Interviewer: The target is a DUF2250 domain-containing protein from Thermoprotei.

Target sequence: MKLNKRLLSTYLILYSIFGEKEFNIGEALDVLKLFSSRKIAIKDLKRLWKMGFLNRINNYSFKVVKPEKAFAKHLIEYISSRISRRIRSANIKGEVQLVGERIIVKLENPPPFSSQLIAFEKL

Starting nanobody, numbered sequentially: QVQLQESGGGLVQAGGSLRLSCAASGTDLDDYLAGWYRQAPGKERELVASIFVDFGPEYADSVKGRFTISRDNAKNTVYLQMNSLKPEDTAVYYCAVKRLGFRLLSFDEKYWGQGTQVTVSS

Designer: All structures and binding effects here are predicted by computation, not measured in a laboratory.

Interviewer: Assume the first trial changes binder valine 53 to aspartate and glutamate 58 to lysine. Is binding predicted to drop?

Designer: No, it's predicted to rise. The starting nanobody has no reliable pose, but now, in CDR2, Asp53 forms a salt bridge with target Arg38 and Lys58 rests against target Asn59. Either could help. This becomes the parent, the design we build on.

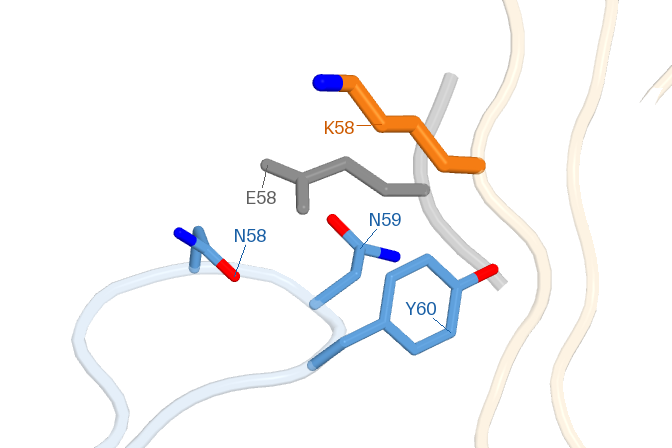
Glutamate 58 to lysine near target Asn59, with the old side chain gray, the new one orange and target residues blue. Only one of the repeated predictions is pictured each time, with dashes for its possible hydrogen bonds; the text follows the consensus of the predictions, so the two can differ.

Interviewer: Does proline 57 to threonine make the association less stable?

Designer: No, predicted stability is about the same. Both CDR2 residues hydrogen-bond to target Asn59 through the backbone, so the side chain may matter little in this setting. The parent stays.

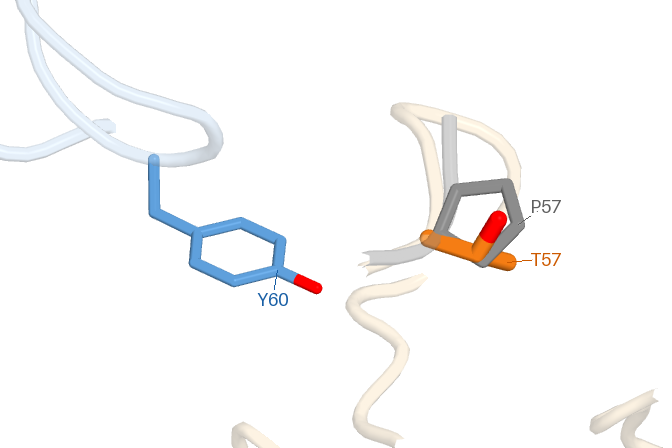
Proline 57 to threonine near target Tyr60.

Interviewer: Is phenylalanine 55 to glycine an upgrade?

Designer: No, a large predicted downgrade. This CDR2 ring lies against target Ile25, Ile42 and Lys46. Glycine leaves nothing to cover that largely nonpolar surface, probably why no dependable pose remains.

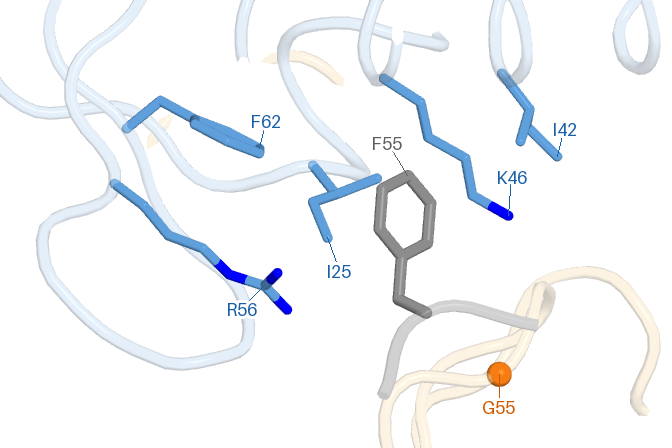
Phenylalanine 55 to glycine, overlaid on the parent's pose, near target Ile25, Ile42 and Lys46.

Interviewer: If you tried aspartate 30 to isoleucine, phenylalanine 55 to tryptophan, leucine 104 to serine and leucine 105 to arginine, what would you anticipate?

Designer: A predicted improvement, and all four carry forward. In CDR1, Ile30 keeps the backbone bond to target Arg38 and adds packing. The larger Trp55 ring reaches target Leu45, Trp49, Tyr60 and Phe62. Neither CDR3 leucine made steady contact, whereas Ser104 grazes target Asn24 and Arg105 pairs with target Glu27 and bonds to Glu22's backbone. These gains seem to outweigh salt bridges lost elsewhere, though none earns the credit alone.

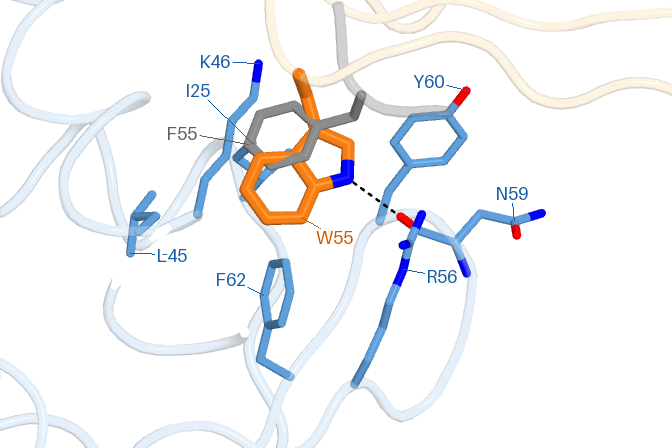
Phenylalanine 55 to tryptophan among target Ile25, Leu45, Lys46 and Phe62.

Interviewer: Assume isoleucine 30 to arginine and phenylalanine 102 to tyrosine were introduced. Is binding predicted to drop?

Designer: Yes, predicted to drop. Both keep their backbone bonds, but Arg30 stops packing on target Arg38, and CDR3's Tyr102 loses phenylalanine's fit against target Phe18, Glu27, Asp30 and Val31. Like charges may repel at the first site, and a hydroxyl may fit poorly at the second.

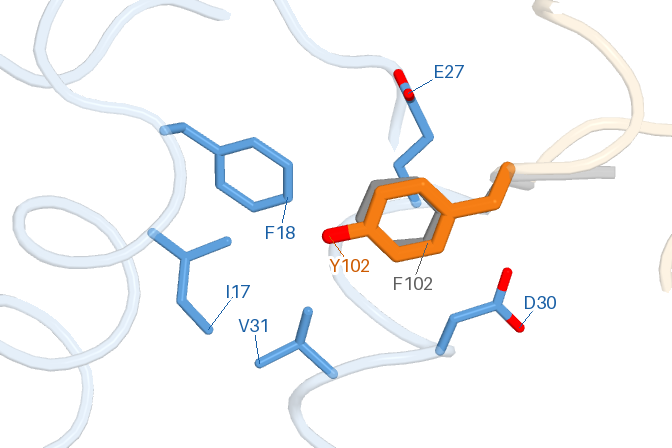
Phenylalanine 102 to tyrosine near target Phe18, Glu27, Asp30 and Val31.

Interviewer: Does phenylalanine 52 to serine, with phenylalanine 102 to tyrosine, make the association less stable?

Designer: Yes, far less stable in the prediction, with no trustworthy pose. CDR2's Phe52 covers target Ile25, Leu29 and Tyr60, which small, polar serine is unlikely to manage. Tyr102 still allowed a pose in the previous trial, so I suspect the serine, although it isn't tested alone.

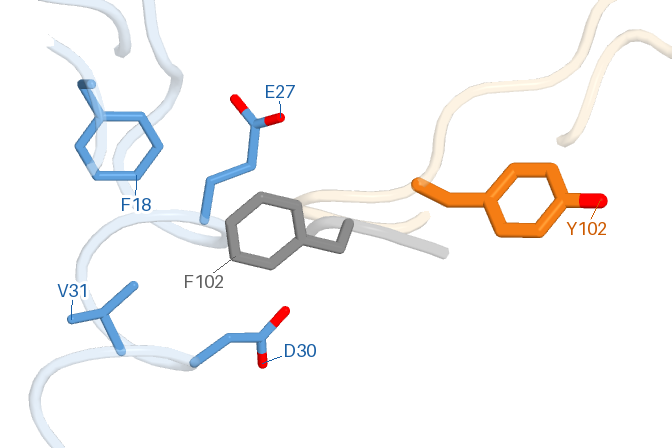
Phenylalanine 102 to tyrosine, overlaid on the parent's pose, near target Phe18 and Val31.

Interviewer: Is tryptophan 55 to methionine, with leucine 100 to tyrosine, an upgrade?

Designer: No, a steep predicted downgrade, leaving the pose uncertain. Flexible methionine may not replace tryptophan's broad face, and tyrosine may crowd the spot where CDR3's Leu100 meets target Asn24. The effects can't be separated.

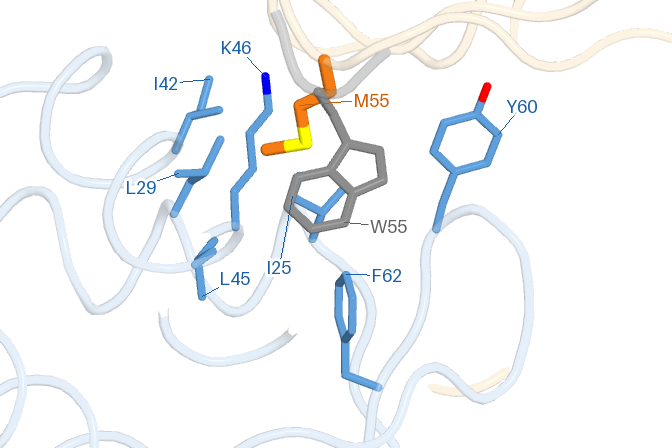
Tryptophan 55 to methionine, overlaid on the parent's pose, near target Ile25, Leu45 and Phe62.

Interviewer: What would you anticipate from isoleucine 51 to methionine and phenylalanine 52 to tyrosine?

Designer: Essentially no predicted change. In CDR2, Met51 preserves the backbone bond to target Tyr60. Tyr52 keeps the ring's packing and adds a hydrogen bond to target Arg38, perhaps only trading away one with water. The parent stays.

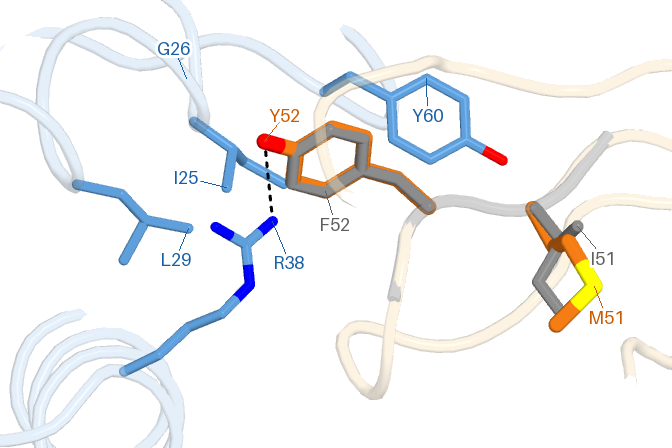
Isoleucine 51 to methionine and phenylalanine 52 to tyrosine near target Ile25, Leu29, Arg38 and Tyr60.

Interviewer: Assume phenylalanine 52 to tyrosine comes with lysine 110 to isoleucine. Is binding predicted to drop?

Designer: No, predicted to stay level. Tyr52 makes the same contacts, though binder Ile51 loses its backbone bond. Neither residue at 110, in CDR3, steadily touches the target. Position 52 seems to accept either ring, and we keep the parent.

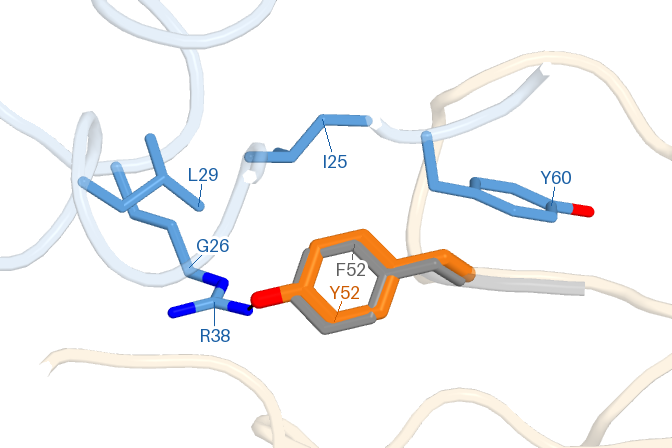
Phenylalanine 52 to tyrosine near target Ile25, Leu29 and Arg38.

Interviewer: Do leucine 33 to proline, glycine 56 to alanine, glycine 101 to proline and arginine 105 to tyrosine make the association less stable?

Designer: Yes, predicted stability falls sharply and no convincing pose emerges. In the parent, CDR1's Leu33 packs on target Tyr60, which CDR2's Gly56 only brushes, and CDR3's Gly101 makes a backbone bond to target Asn24. Prolines could distort those loops, and tyrosine cannot replace Arg105's salt bridge. No single culprit is established.

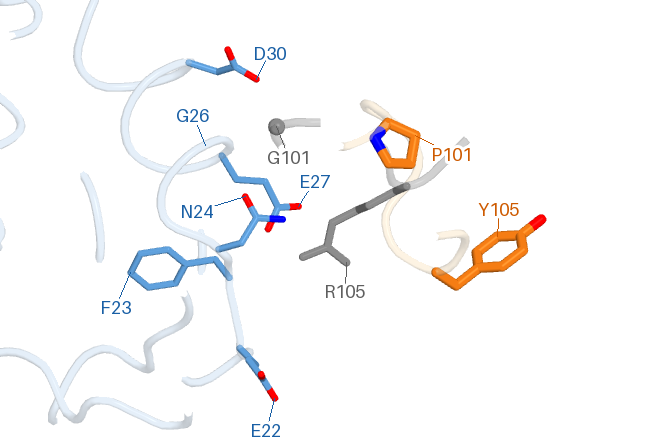
Glycine 101 to proline and arginine 105 to tyrosine, overlaid on the parent's pose, near target Glu22, Asn24 and Glu27.

Interviewer: Is aspartate 53 to glutamate, with glycine 101 to serine, an upgrade?

Designer: No, a predicted downgrade. Glu53 retains the salt bridge to target Arg38 but stops packing against it, and Ser101 loses the backbone bond to target Asn24. That turn may need glycine's compactness, though either substitution could be responsible.

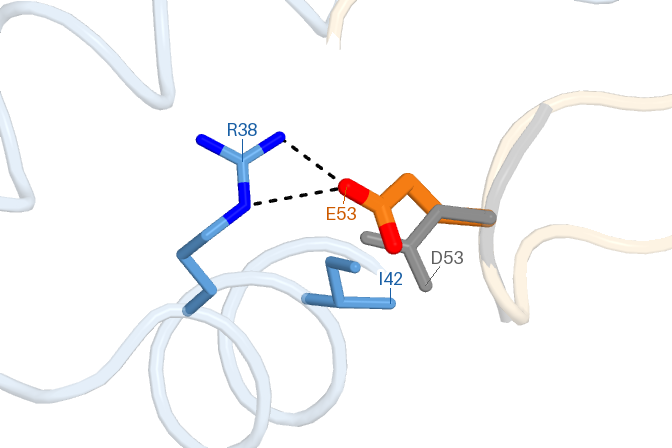
Aspartate 53 to glutamate beside target Arg38 and Ile42.

Interviewer: If you tried glycine 56 to leucine and arginine 99 to tyrosine, what would you anticipate?

Designer: A predicted improvement, giving a new parent. Where glycine hardly touched anything, Leu56 lies against target Ile25, Trp49, Arg56 and Phe62, and bonds to Arg56 through the backbone. Binder Ser50 shifts from target Tyr60 to Asn59. CDR3 position 99 has no steady contact either way, so leucine's nonpolar packing is the likelier cause.

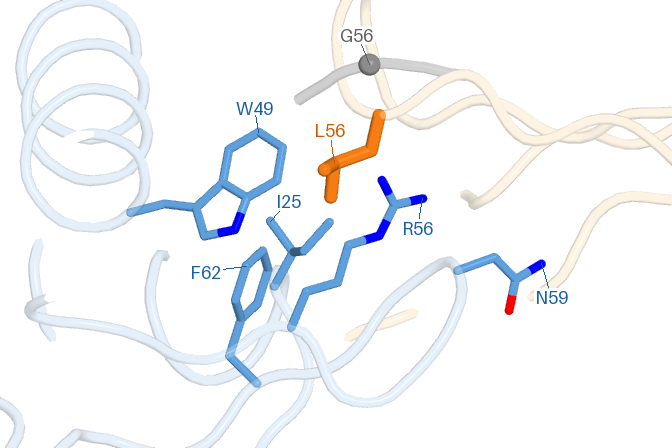
Glycine 56 to leucine, with the old binder overlaid on the new pose, near target Ile25, Trp49, Arg56 and Phe62.

Interviewer: Assume aspartate 28 to serine were introduced. Is binding predicted to drop?

Designer: No, predicted to hold steady. Neither residue at this CDR1 position makes lasting contact, so the charge seems dispensable. The parent stays.

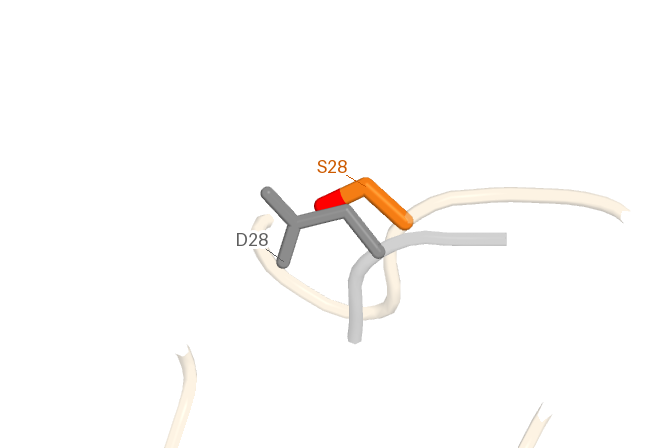
Aspartate 28 to serine, with no target residue close enough to draw.

Interviewer: Do isoleucine 30 to tryptophan and aspartate 53 to phenylalanine make the association less stable?

Designer: Yes, much less stable, as modelled. Both positions let go of target Arg38: Trp30 moves to target Lys39, and Phe53 lies on target Ile42 and Lys43. Binder Trp55 also loses target Trp49. The bulky rings may displace the loops.

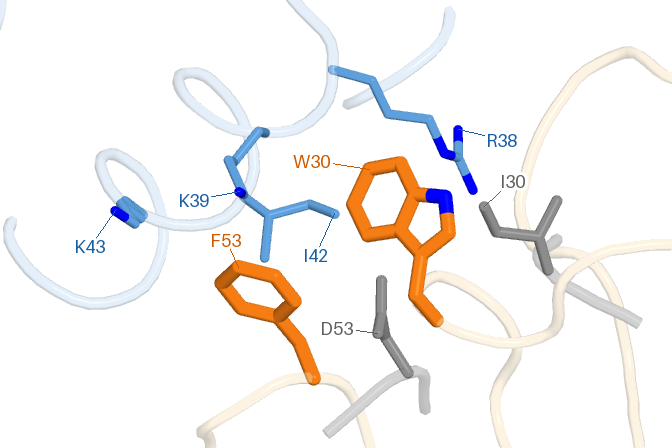
Isoleucine 30 to tryptophan and aspartate 53 to phenylalanine near target Arg38, Lys39, Ile42 and Lys43.

Interviewer: Is proline 57 to threonine an upgrade on the current parent?

Designer: Yes, a predicted upgrade, and it carries forward. Threonine, like proline, makes only glancing contact. But binder Trp55 gains a backbone bond to target Arg56 and Leu56 packs on target Asn59, while binder Asp53 and Asp54 lose their salt bridges. The contacts don't fully explain the gain. Since this substitution was neutral earlier, freeing the backbone may help only with the new neighbors.

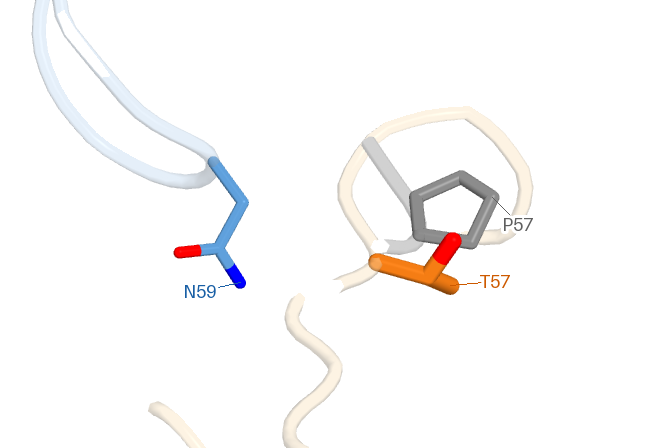
Proline 57 to threonine near target Asn59.

Interviewer: What would you anticipate from leucine 56 to arginine, threonine 57 to isoleucine, leucine 100 to valine and phenylalanine 102 to leucine?

Designer: A large predicted decline, with no reliable pose. The new arginine puts a positive charge where leucine packed against the target's own Arg56. The smaller Val100 and Leu102 may leave gaps at target Tyr60 and Phe18, respectively. Ile57's part is unclear.

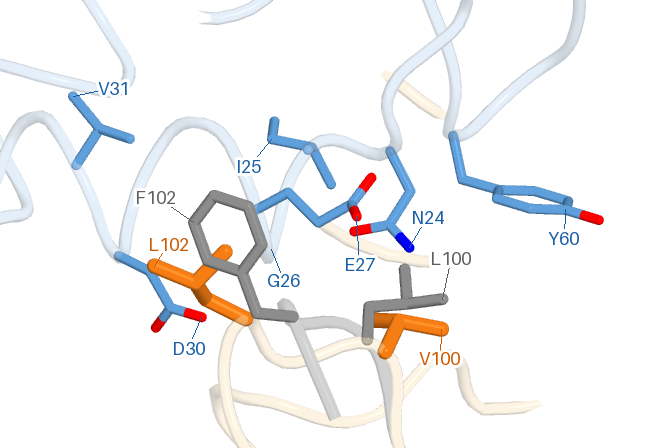
Leucine 100 to valine and phenylalanine 102 to leucine, overlaid on the parent's pose, near target Asn24, Val31 and Tyr60.

Interviewer: Assume aspartate 53 to leucine and arginine 105 to threonine were introduced. Is binding predicted to drop?

Designer: Yes, predicted to drop sharply. Leu53 packs on target Ile42, which aspartate only grazed, but short, uncharged Thr105 loses target Glu22 and Glu27, and binder Ser104 loses its bond to target Asn24. Losing the arginine is the likelier cause.

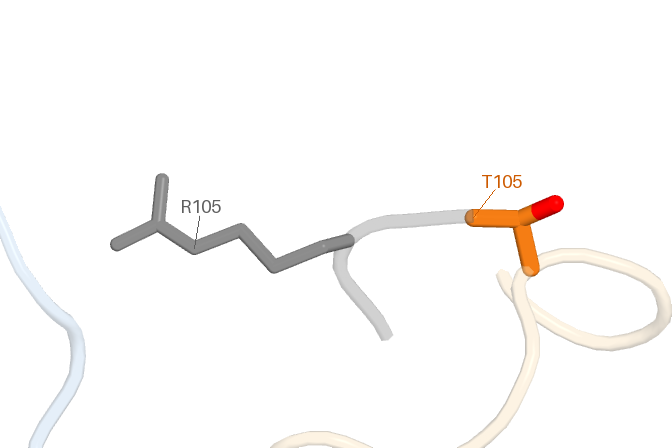
Arginine 105 to threonine, with the old binder overlaid on the new pose and no target residue close enough to draw.

Interviewer: Do leucine 56 to phenylalanine and phenylalanine 102 to serine make the association less stable?

Designer: Yes, it's predicted to be less stable. Phe56 adds contact with target Phe62, but binder Trp55 loses its backbone bond. Ser102 gains a hydrogen bond to target Asp30 while giving up the ring's packing, probably a poor trade.

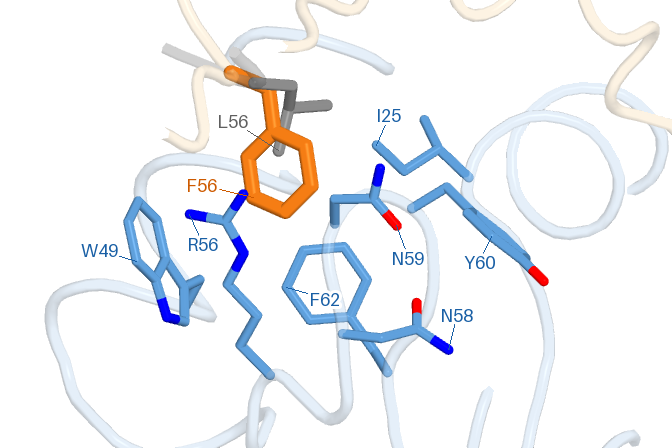
Leucine 56 to phenylalanine near target Ile25, Arg56, Asn59 and Phe62.

Interviewer: Which design comes out best?

Designer: The parent that gained Thr57. It has a confidently modelled interface and is predicted to bind far better than the start.

Its sequence: QVQLQESGGGLVQAGGSLRLSCAASGTDLIDYLAGWYRQAPGKERELVASIFDDWLTKYADSVKGRFTISRDNAKNTVYLQMNSLKPEDTAVYYCAVKYLGFRSRSFDEKYWGQGTQVTVSS

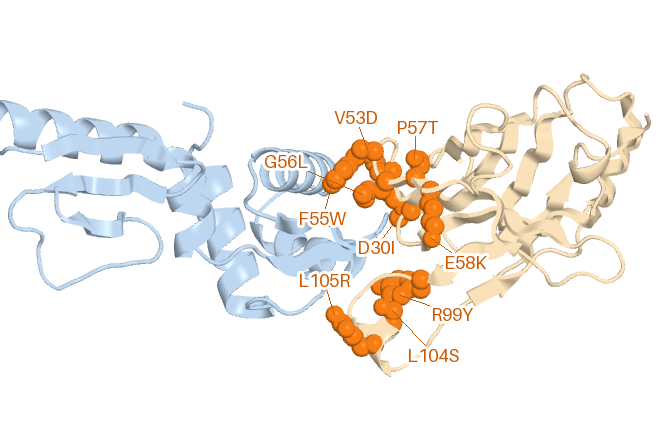
The final complex, with the target pale blue, the binder pale orange and side chains that differ from the start as orange spheres.

Interviewer: What does this target want from a binder?

Designer: The predictions favor nonpolar packing from CDR2: phenylalanine or tyrosine at 52 against target Ile25 and Leu29, tryptophan at 55 against target Leu45, Trp49 and Phe62, and leucine at 56, followed by threonine. In CDR3, they favor Leu100 and Gly101 at target Asn24, Phe102 against target Phe18 and Val31, and positive Arg105 opposite target Glu27. In CDR1, Ile30 and acidic Asp31 meet target Arg38.

They disfavor shrinking the aromatic anchors, losing Arg105, putting prolines at 33 and 101, and placing bulky rings at 30 and 53. Most of these preferences come from combined substitutions, so individual contributions remain inferences.